# An antibody Fv against phosphoribosylglycinamide formyltransferase

The binder covers a surface of loops and short strands on a bacterial protein annotated as phosphoribosylglycinamide formyltransferase. The patch combines histidine-rich loops, a few hydrophobic side chains and a stretch rich in prolines and aromatic rings. All structures and outcomes here come from computational prediction and evaluation of the interface, not from measurement.

Target sequence: MDPLEPLRAICLALPEVEERLSHGEPAWFVRGRRTFVMYADHHHDDRVACWCAAPPGAQGEMVAAEPDRFFRPPYVGHRGWLGVYLDVPVDWAEVRAVVREAYRTVAPKSLVARLEG

Starting Fv: VH: QVQLVQSGAEVKKPGSSVKVSCKASGGSFSKQDYSWVRQAPGQGLEWMGGIMVIFDITNYAQKFQGRVTITADESTSTAYMELSSLRSEDTAVYYCARESAVLNSATNTYGLVLDIWGQGTTVTVSS VL: QSALTQPASVSASPGQSITISCTGTSSDIGYGNFVSWYQQHPGKAPKLLIFDVSKRPSGVSHRFSGSKSGNTASLTISGLQAEDEADYYCASYTSSGTYVFGTGTKVTVL

This is the structural model for those sequences.
Amino acid sequence: MDPLEPLRAICLALPEVEERLSHGEPAWFVRGRRTFVMYADHHHDDRVACWCAAPPGAQGEMVAAEPDRFFRPPYVGHRGWLGVYLDVPVDWAEVRAVVREAYRTVAPKSLVARLEG
Amino acid sequence: QVQLVQSGAEVKKPGSSVKVSCKASGGSFSKQDYSWVRQAPGQGLEWMGGIMVIFDITNYAQKFQGRVTITADESTSTAYMELSSLRSEDTAVYYCARESAVLNSATNTYGLVLDIWGQGTTVTVSS
Amino acid sequence: QSALTQPASVSASPGQSITISCTGTSSDIGYGNFVSWYQQHPGKAPKLLIFDVSKRPSGVSHRFSGSKSGNTASLTISGLQAEDEADYYCASYTSSGTYVFGTGTKVTVL
Repeated sequence: MDPLEPLRAICLALPEVEERLSHGEPAWFVRGRRTFVMYADHHHDDRVACWCAAPPGAQGEMVAAEPDRFFRPPYVGHRGWLGVYLDVPVDWAEVRAVVREAYRTVAPKSLVARLEG
Repeated sequence: QVQLVQSGAEVKKPGSSVKVSCKASGGSFSKQDYSWVRQAPGQGLEWMGGIMVIFDITNYAQKFQGRVTITADESTSTAYMELSSLRSEDTAVYYCARESAVLNSATNTYGLVLDIWGQGTTVTVSS
Repeated sequence: QSALTQPASVSASPGQSITISCTGTSSDIGYGNFVSWYQQHPGKAPKLLIFDVSKRPSGVSHRFSGSKSGNTASLTISGLQAEDEADYYCASYTSSGTYVFGTGTKVTVL
């Protein structure tokens, strides 16, 4: 199954999210300014993944708990971003929760309030 | 096979800026990442920073933060490094290199290695 | 960010083995298995020799081997040959998302 379409649907369901192609790969931005999810299709390797912003501590906990599904990406991993493999069986309810937390991490408080309400 | 060809030698005055280019051929430019490394005469290699082209994300060595800008232009398959406020100690050969990701499976953490290098660009800053 | 520490020079006769040390900290060498070694002949660009502590890229002689223990990595060159006369740099990806080189070691073949 192509994981891009479910991921796209999850991202675009959030308030004021735009998809942009960044050099041919989709990324999702809050109000066109702050990226919170990046699609990494065969970037440096043969894997398909997304890289998501994450609150403090989440990367460490999730990678330790489920290393077959989560990883620390390069470039942004030291900032606490979470890598999510999409080329294995995917729990899309979990991915939706991860993406919502990514949104909450980067979005202005007013938009986060709309997400809750 | 990726190949990296850099711009020619430059002579600059203190206080000015230099912008070195690195044209990549082979491979998919936007799916590859690039580092810049310099080497002063008779001295060792010094990492300056890198760019993840696909998302236009940069990381810089603390020493160069505020003076270095690394960019990429997909339309010309070219990475750039610009160093401002030049001083005589910035006289060096400047290399671009392609980054490759490596996975530490014990910690499920990705790191980087520099697997393909350009020929180098000599920048001379006269004091 | 301090450079990784290497001996300034090492020399040996053809056919002998040498080992070059590379010492860092828990935030670089000790952080993970992201240690690489680069060979640089005079006037040339560096060339990747070893990555992931001990792996050789295609085309690199099995005479080059790498290892690490704690915060110290090592490159061993067995069966030393004249063309091995070069500068050697270790490097590591760090826990801060940066990259750091060692101070460099000049290898002389006697």

Numbering is sequential along each chain. Binder residues are labelled heavy or light, and all others belong to the target. The baseline is the best design so far.

## CDR-H3 along the target's proline-rich stretch

The heavy Y110→H variant is probably a weaker binder than the baseline. The tyrosine hydrogen-bonds to target D45 and Y85 while resting against F71 and P74. Histidine keeps the packing and the backbone bond to R72 but makes neither side-chain bond, likely because it is too short.

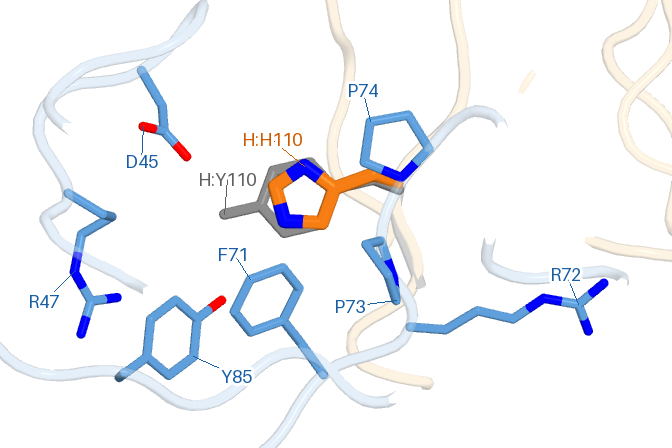
Heavy Y110→H near target D45, F71, P74 and Y85, with the old side chain in gray, the new one in orange and target residues in blue. These views use one predicted model apiece and draw its polar contacts as dashes; some don't hold up in repeat predictions, and the text doesn't count them.

Carrying heavy T109→P, the binder is predicted to underperform the baseline by a wide margin. Threonine lies against target R72, whereas proline touches F71, and neighbouring heavy N108 loses its hold on P67 and F70. Proline's restricted backbone may bend the loop away from its original fit.

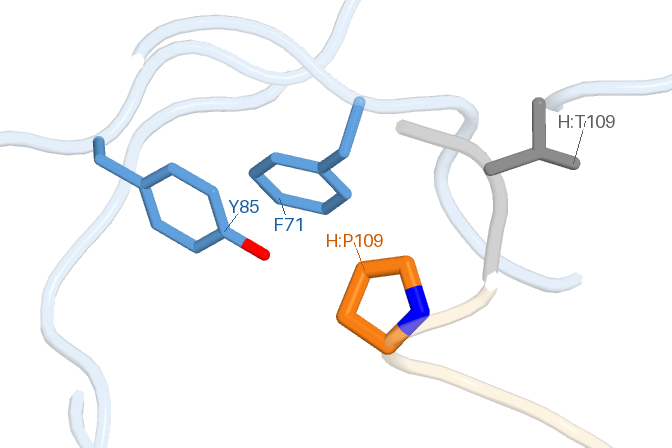
Heavy T109→P near target F71 and Y85, with the old binder superimposed on the new pose.

## Around target Y75 and R72

Predicted affinity after heavy N59→E, light Y31→E and light Y93→S stands below the baseline's. Heavy E59 forms a salt bridge with target R79 and rests on Y75, but gives up asparagine's hydrogen bond to the Y75 backbone. The light-chain mutations remove glancing contacts with R72, P74 and Y75. The salt bridge apparently fails to offset the combined losses.

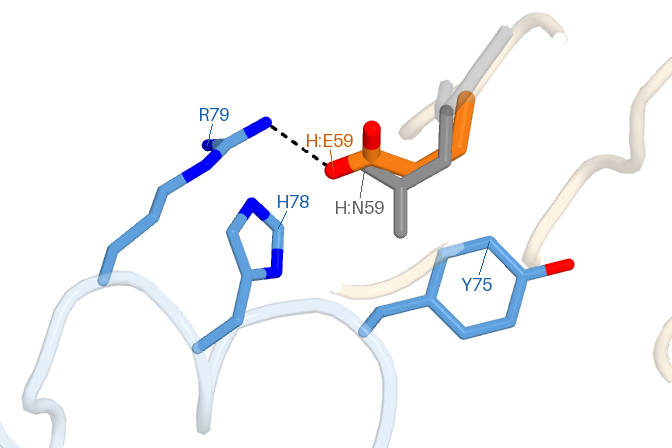
Heavy N59→E beside target Y75, H78 and R79.

Together, heavy G50→F, M52→E and A101→Y leave the binder no more or less sticky in the model. The new rings add packing on target Y75, and heavy Y101 also reaches H43 and P74. Heavy E52 hydrogen-bonds to H43 but loses methionine's contact with W51. The bonds from heavy N59 to Y75 and heavy Y110 to D45 also disappear, so gains and losses may cancel. The baseline stays.

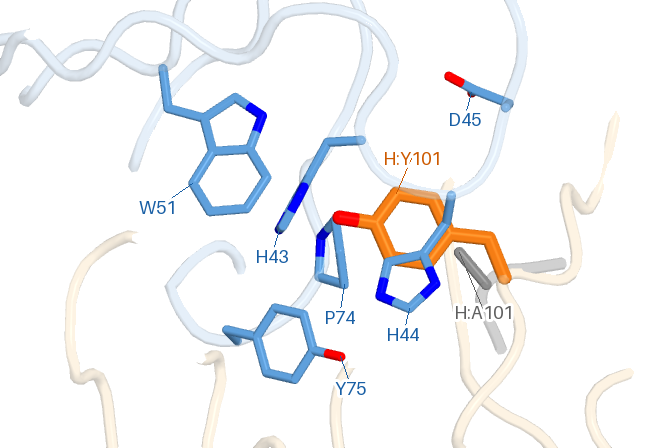
Heavy A101→Y among target H43, H44, P74 and Y75.

Following heavy Y34→G, M52→F and Y110→V, the complex shows severely impaired predicted binding. Heavy F52 keeps methionine's partners, and heavy G34 loses only a faint touch on target Y75. Heavy V110, like the earlier histidine, cannot bond to D45 or Y85. That is a plausible cost, though removing the heavy Y34 ring could also unsettle the antibody itself.

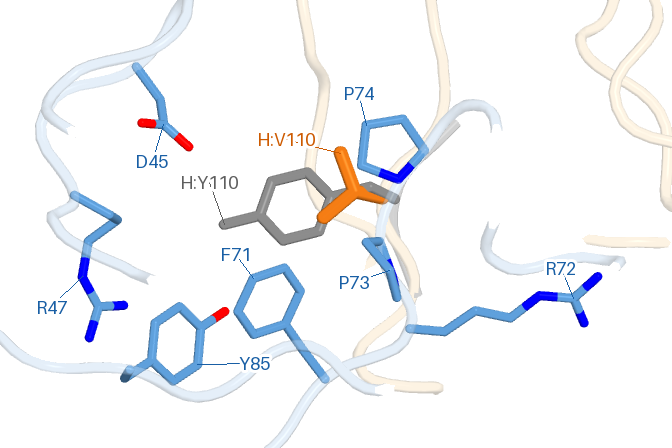
Heavy Y110→V near target D45, F71, P74 and Y85.

With heavy T109→D, light S95→M and light G97→P, predicted affinity is greatly diminished. Originally heavy T109 and the backbone of light S95 both meet target R72, while light G97 grazes H78. The variant yields no reliable docked structure, so contacts cannot identify the cause.

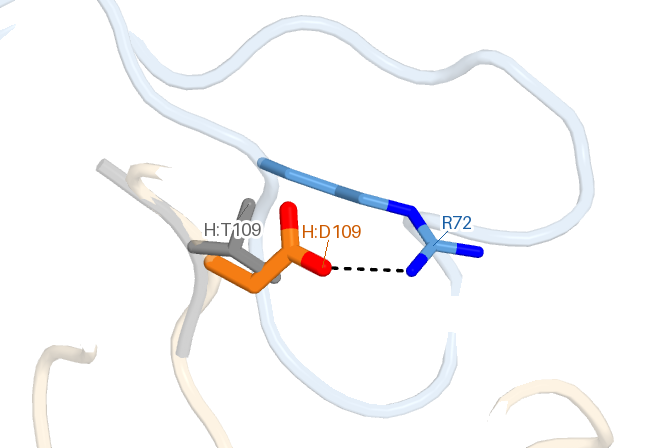
Heavy T109→D with target R72.

The variant combining heavy D33→E, heavy T109→R and light Y93→D is probably a far weaker binder than the baseline. It too has no dependable pose. Heavy D33 normally hydrogen-bonds to target H43 and H44, an arrangement a longer acid might upset, but the other mutations alter the surroundings of R72 and Y75 at the same time.

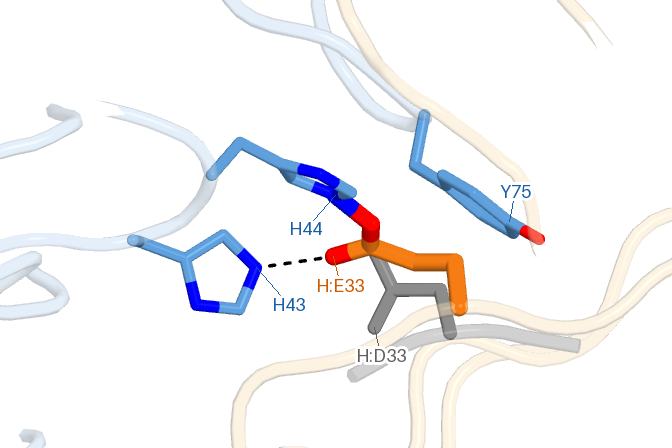
Heavy D33→E near target H43, H44 and Y75.

## The CDR-H3 tip and CDR-H2

The binder carrying heavy N108→D is expected to underperform the baseline. Asparagine hydrogen-bonds to the backbone of target P67 and F70. Aspartate loses both bonds and the contact with F71, yet stays against P67. The cost may lie in holding a negative charge near backbone carbonyls, to which it cannot donate a hydrogen bond.

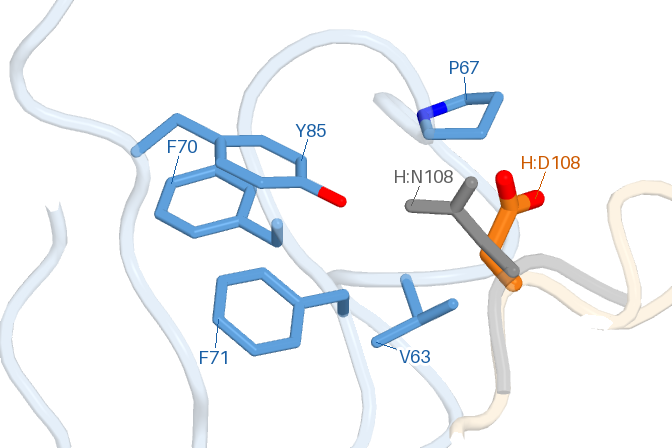
Heavy N108→D near target P67, F70 and F71.

Computed affinity after heavy T109→R alone falls below the baseline's. Arginine still lies against target R72, as threonine does, but brings a positive charge close to another. Repulsion is the likely explanation.

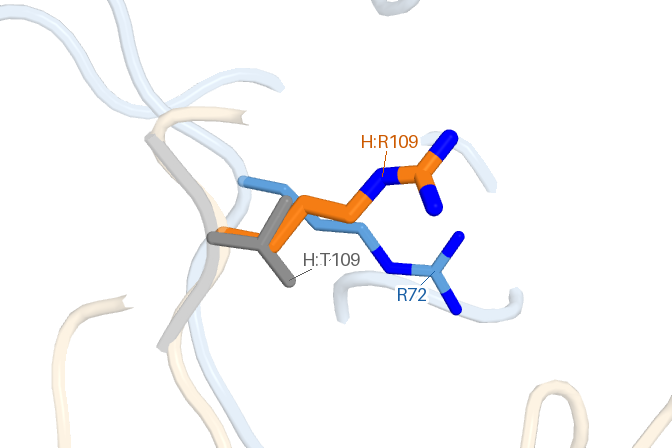
Heavy T109→R beside target R72.

Heavy I57→R, heavy N108→D and light Y93→G together make the binder much less sticky in the prediction. Isoleucine covers target M38 and V76, a hydrophobic spot that would seem to suit arginine poorly. However, the model cannot place this variant with confidence, and heavy N108→D is already unfavorable alone.

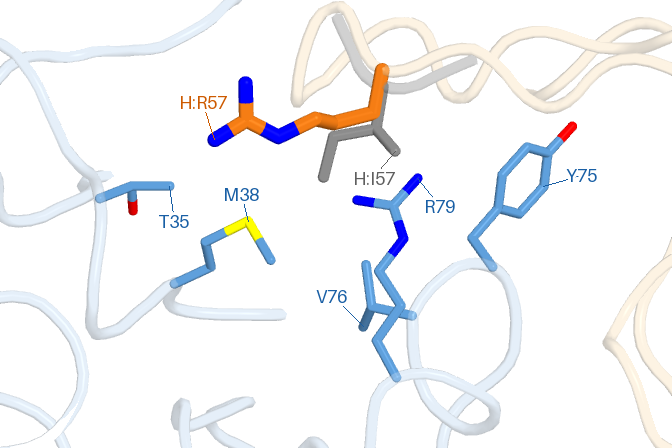
Heavy I57→R near target M38, V76 and R79, with the variant superimposed on the earlier design's pose.

## CDR-H2 and the light-chain edge

Following heavy I54→V, heavy S100→A and light Y31→F, the complex shows improved predicted binding. Heavy V54 keeps the backbone bond to target S22 and the packing on E25 and H43, and now also nestles against S22 and H23. Light F31 settles onto R72, which tyrosine only brushes, while heavy A100 gives up a marginal contact with H44. A closer fit at either site could explain the gain. All three mutations enter the baseline.

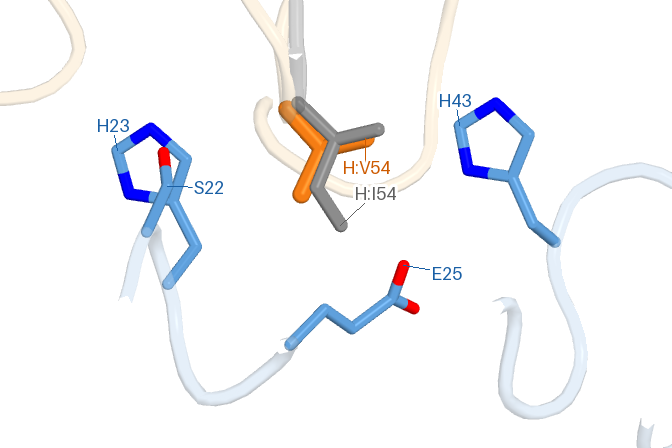
Heavy I54→V among target S22, H23, E25 and H43.

With light Y93→M, predicted affinity is diminished relative to this new baseline. Here the tyrosine hydrogen-bonds to the backbone of target Y75, whereas methionine makes no lasting contact. Heavy I57 also loses V76, and heavy L112 loses Y75, suggesting that the tyrosine helps organize this region.

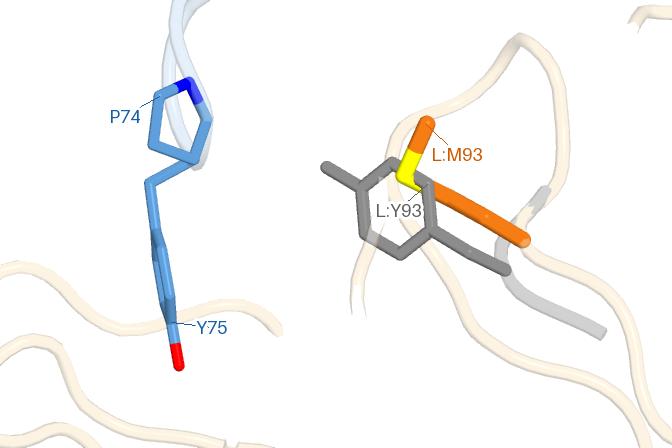
Light Y93→M near target P74 and Y75.

## The CDR3 loops and the rim at target H23

The variant with heavy N108→G, heavy L114→I and light S96→G is probably a stronger binder than the baseline. Glycine at heavy 108 drops all of asparagine's side-chain contacts but keeps the backbone bond to target R72. Heavy I114 stays off the target, and light G96 skims H78 as serine does. Elsewhere, heavy V53 gains a backbone bond to H23, and heavy L112 regains contact with P74, lost in the previous baseline.

The asparagine's bonds are thus dispensable in this combination, which fits the idea that aspartate's problem is its charge. Glycine may let the loop settle better, though no mutation is isolated. All three carry forward.

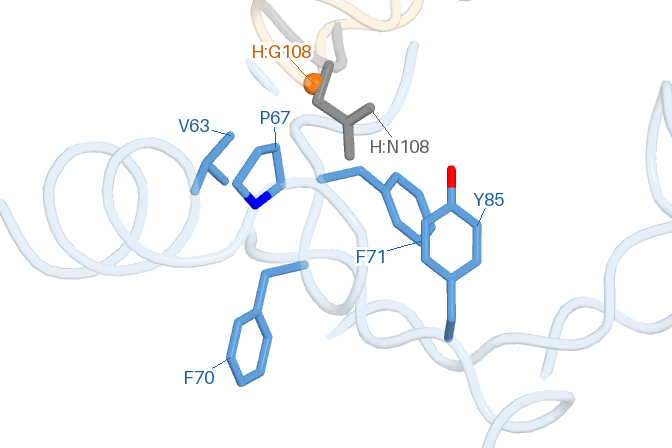
Heavy N108→G near target P67, F70 and F71.

Carrying heavy V53→I, the binder is predicted to match the baseline. Both residues touch target H23 and bond to it through their backbone. The extra carbon finds no new partner, and heavy E99 loses its packing on Y75. Valine stays.

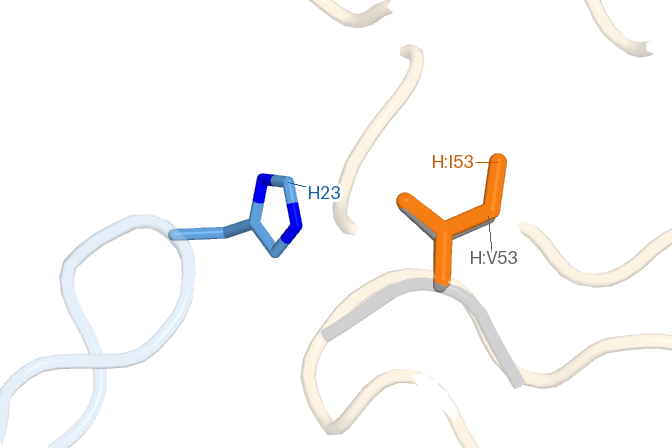
Heavy V53→I beside target H23.

Expected affinity after heavy S30→Q is about level with the baseline's. Glutamine rests on target H23 just as serine does, and its longer polar side chain adds no hydrogen bond. Serine is kept.

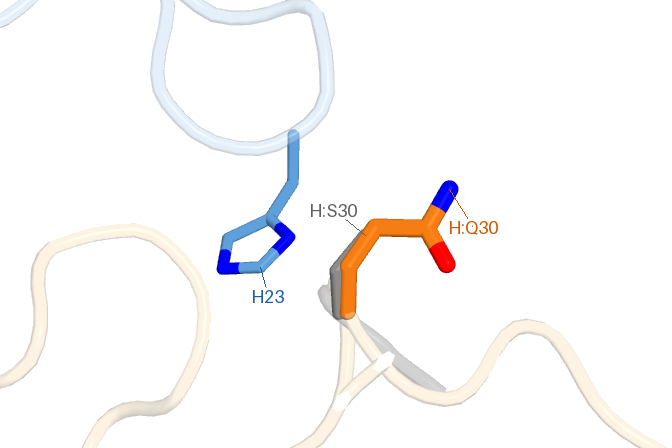
Heavy S30→Q beside target H23.

## Branched side chains near target R72 and Y75

Heavy T109→V makes the binder stickier in the model. Both side chains lie against target R72, so the contacts alone do not explain the gain. Valine keeps threonine's branched shape but swaps a hydroxyl for a methyl, which may better suit the hydrocarbon part of arginine. It brings neither charge nor proline's constraint, and it joins the baseline.

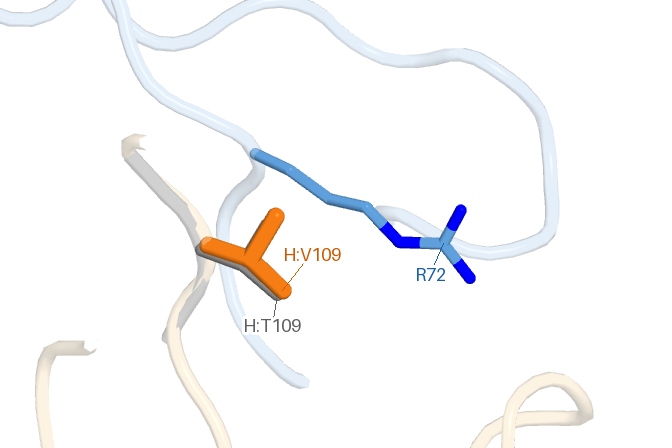
Heavy T109→V against target R72.

Following heavy I51→V, predicted binding is essentially unchanged. This position hydrogen-bonds to target Y75 through its backbone in both cases, which probably explains why trimming the side chain matters little. Isoleucine remains.

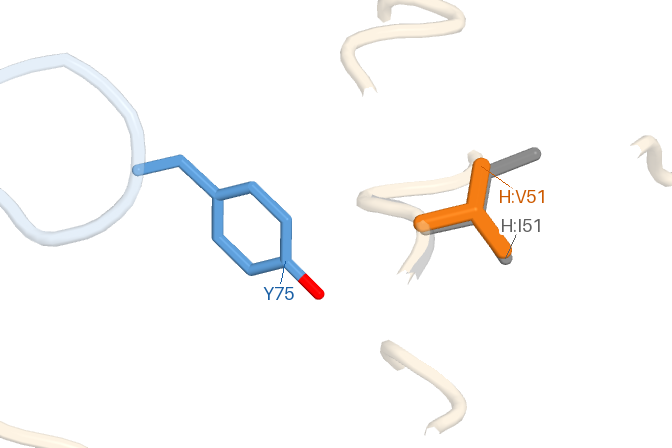
Heavy I51→V near target Y75.

## What this target wants from a binder

The best design carries heavy I54→V, S100→A, N108→G, T109→V and L114→I, plus light Y31→F and S96→G. It is predicted to bind far better than the starting Fv, with a confidently modelled interface.

Final Fv: VH: QVQLVQSGAEVKKPGSSVKVSCKASGGSFSKQDYSWVRQAPGQGLEWMGGIMVVFDITNYAQKFQGRVTITADESTSTAYMELSSLRSEDTAVYYCAREAAVLNSATGVYGLVIDIWGQGTTVTVSS VL: QSALTQPASVSASPGQSITISCTGTSSDIGFGNFVSWYQQHPGKAPKLLIFDVSKRPSGVSHRFSGSKSGNTASLTISGLQAEDEADYYCASYTSGGTYVFGTGTKVTVL

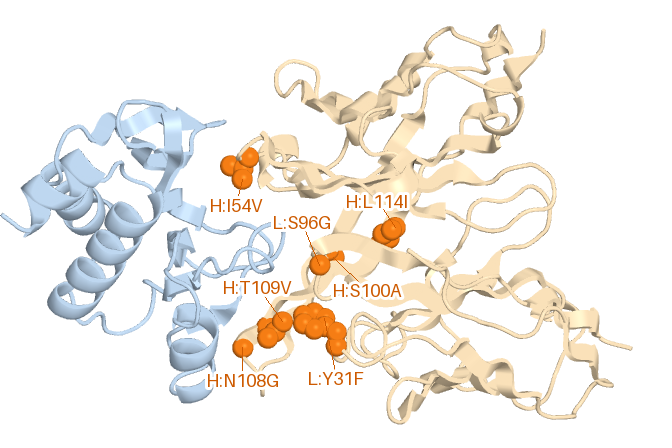
The whole final complex, with the target in pale blue, the binder in pale orange and side chains that differ from the start as orange spheres.

Around target R72, the predictions favor backbone hydrogen bonds from heavy 108, heavy 110 and light 95, with nonpolar packing beside them. Valine at heavy 109 is the one gain traced to a single mutation. Phenylalanine at light 31 and glycine at heavy 108 are supported only in combinations. Heavy 110 is best left as tyrosine, which covers F71 and P74 while reaching D45 and Y85.

Around target Y75 and the histidines, the favored design keeps hydrogen-bonding side chains at heavy D33, N59 and E99. Hydrophobic heavy M52, V54, F55 and I57 cover the surface from S22 and H43 to M38 and V76, and heavy K31 pairs with E25. Several of these positions are never varied alone, so their support is mainly structural. Light Y93 also appears worth keeping, although its bond to Y75 is not present in every model.

The predictions disfavor proline or arginine at heavy 109, aspartate at heavy 108, and smaller replacements for heavy Y110 or light Y93. No variant that introduces a charged side chain improves predicted binding, while modest swaps at heavy 30, 51 and 53 are tolerated without benefit.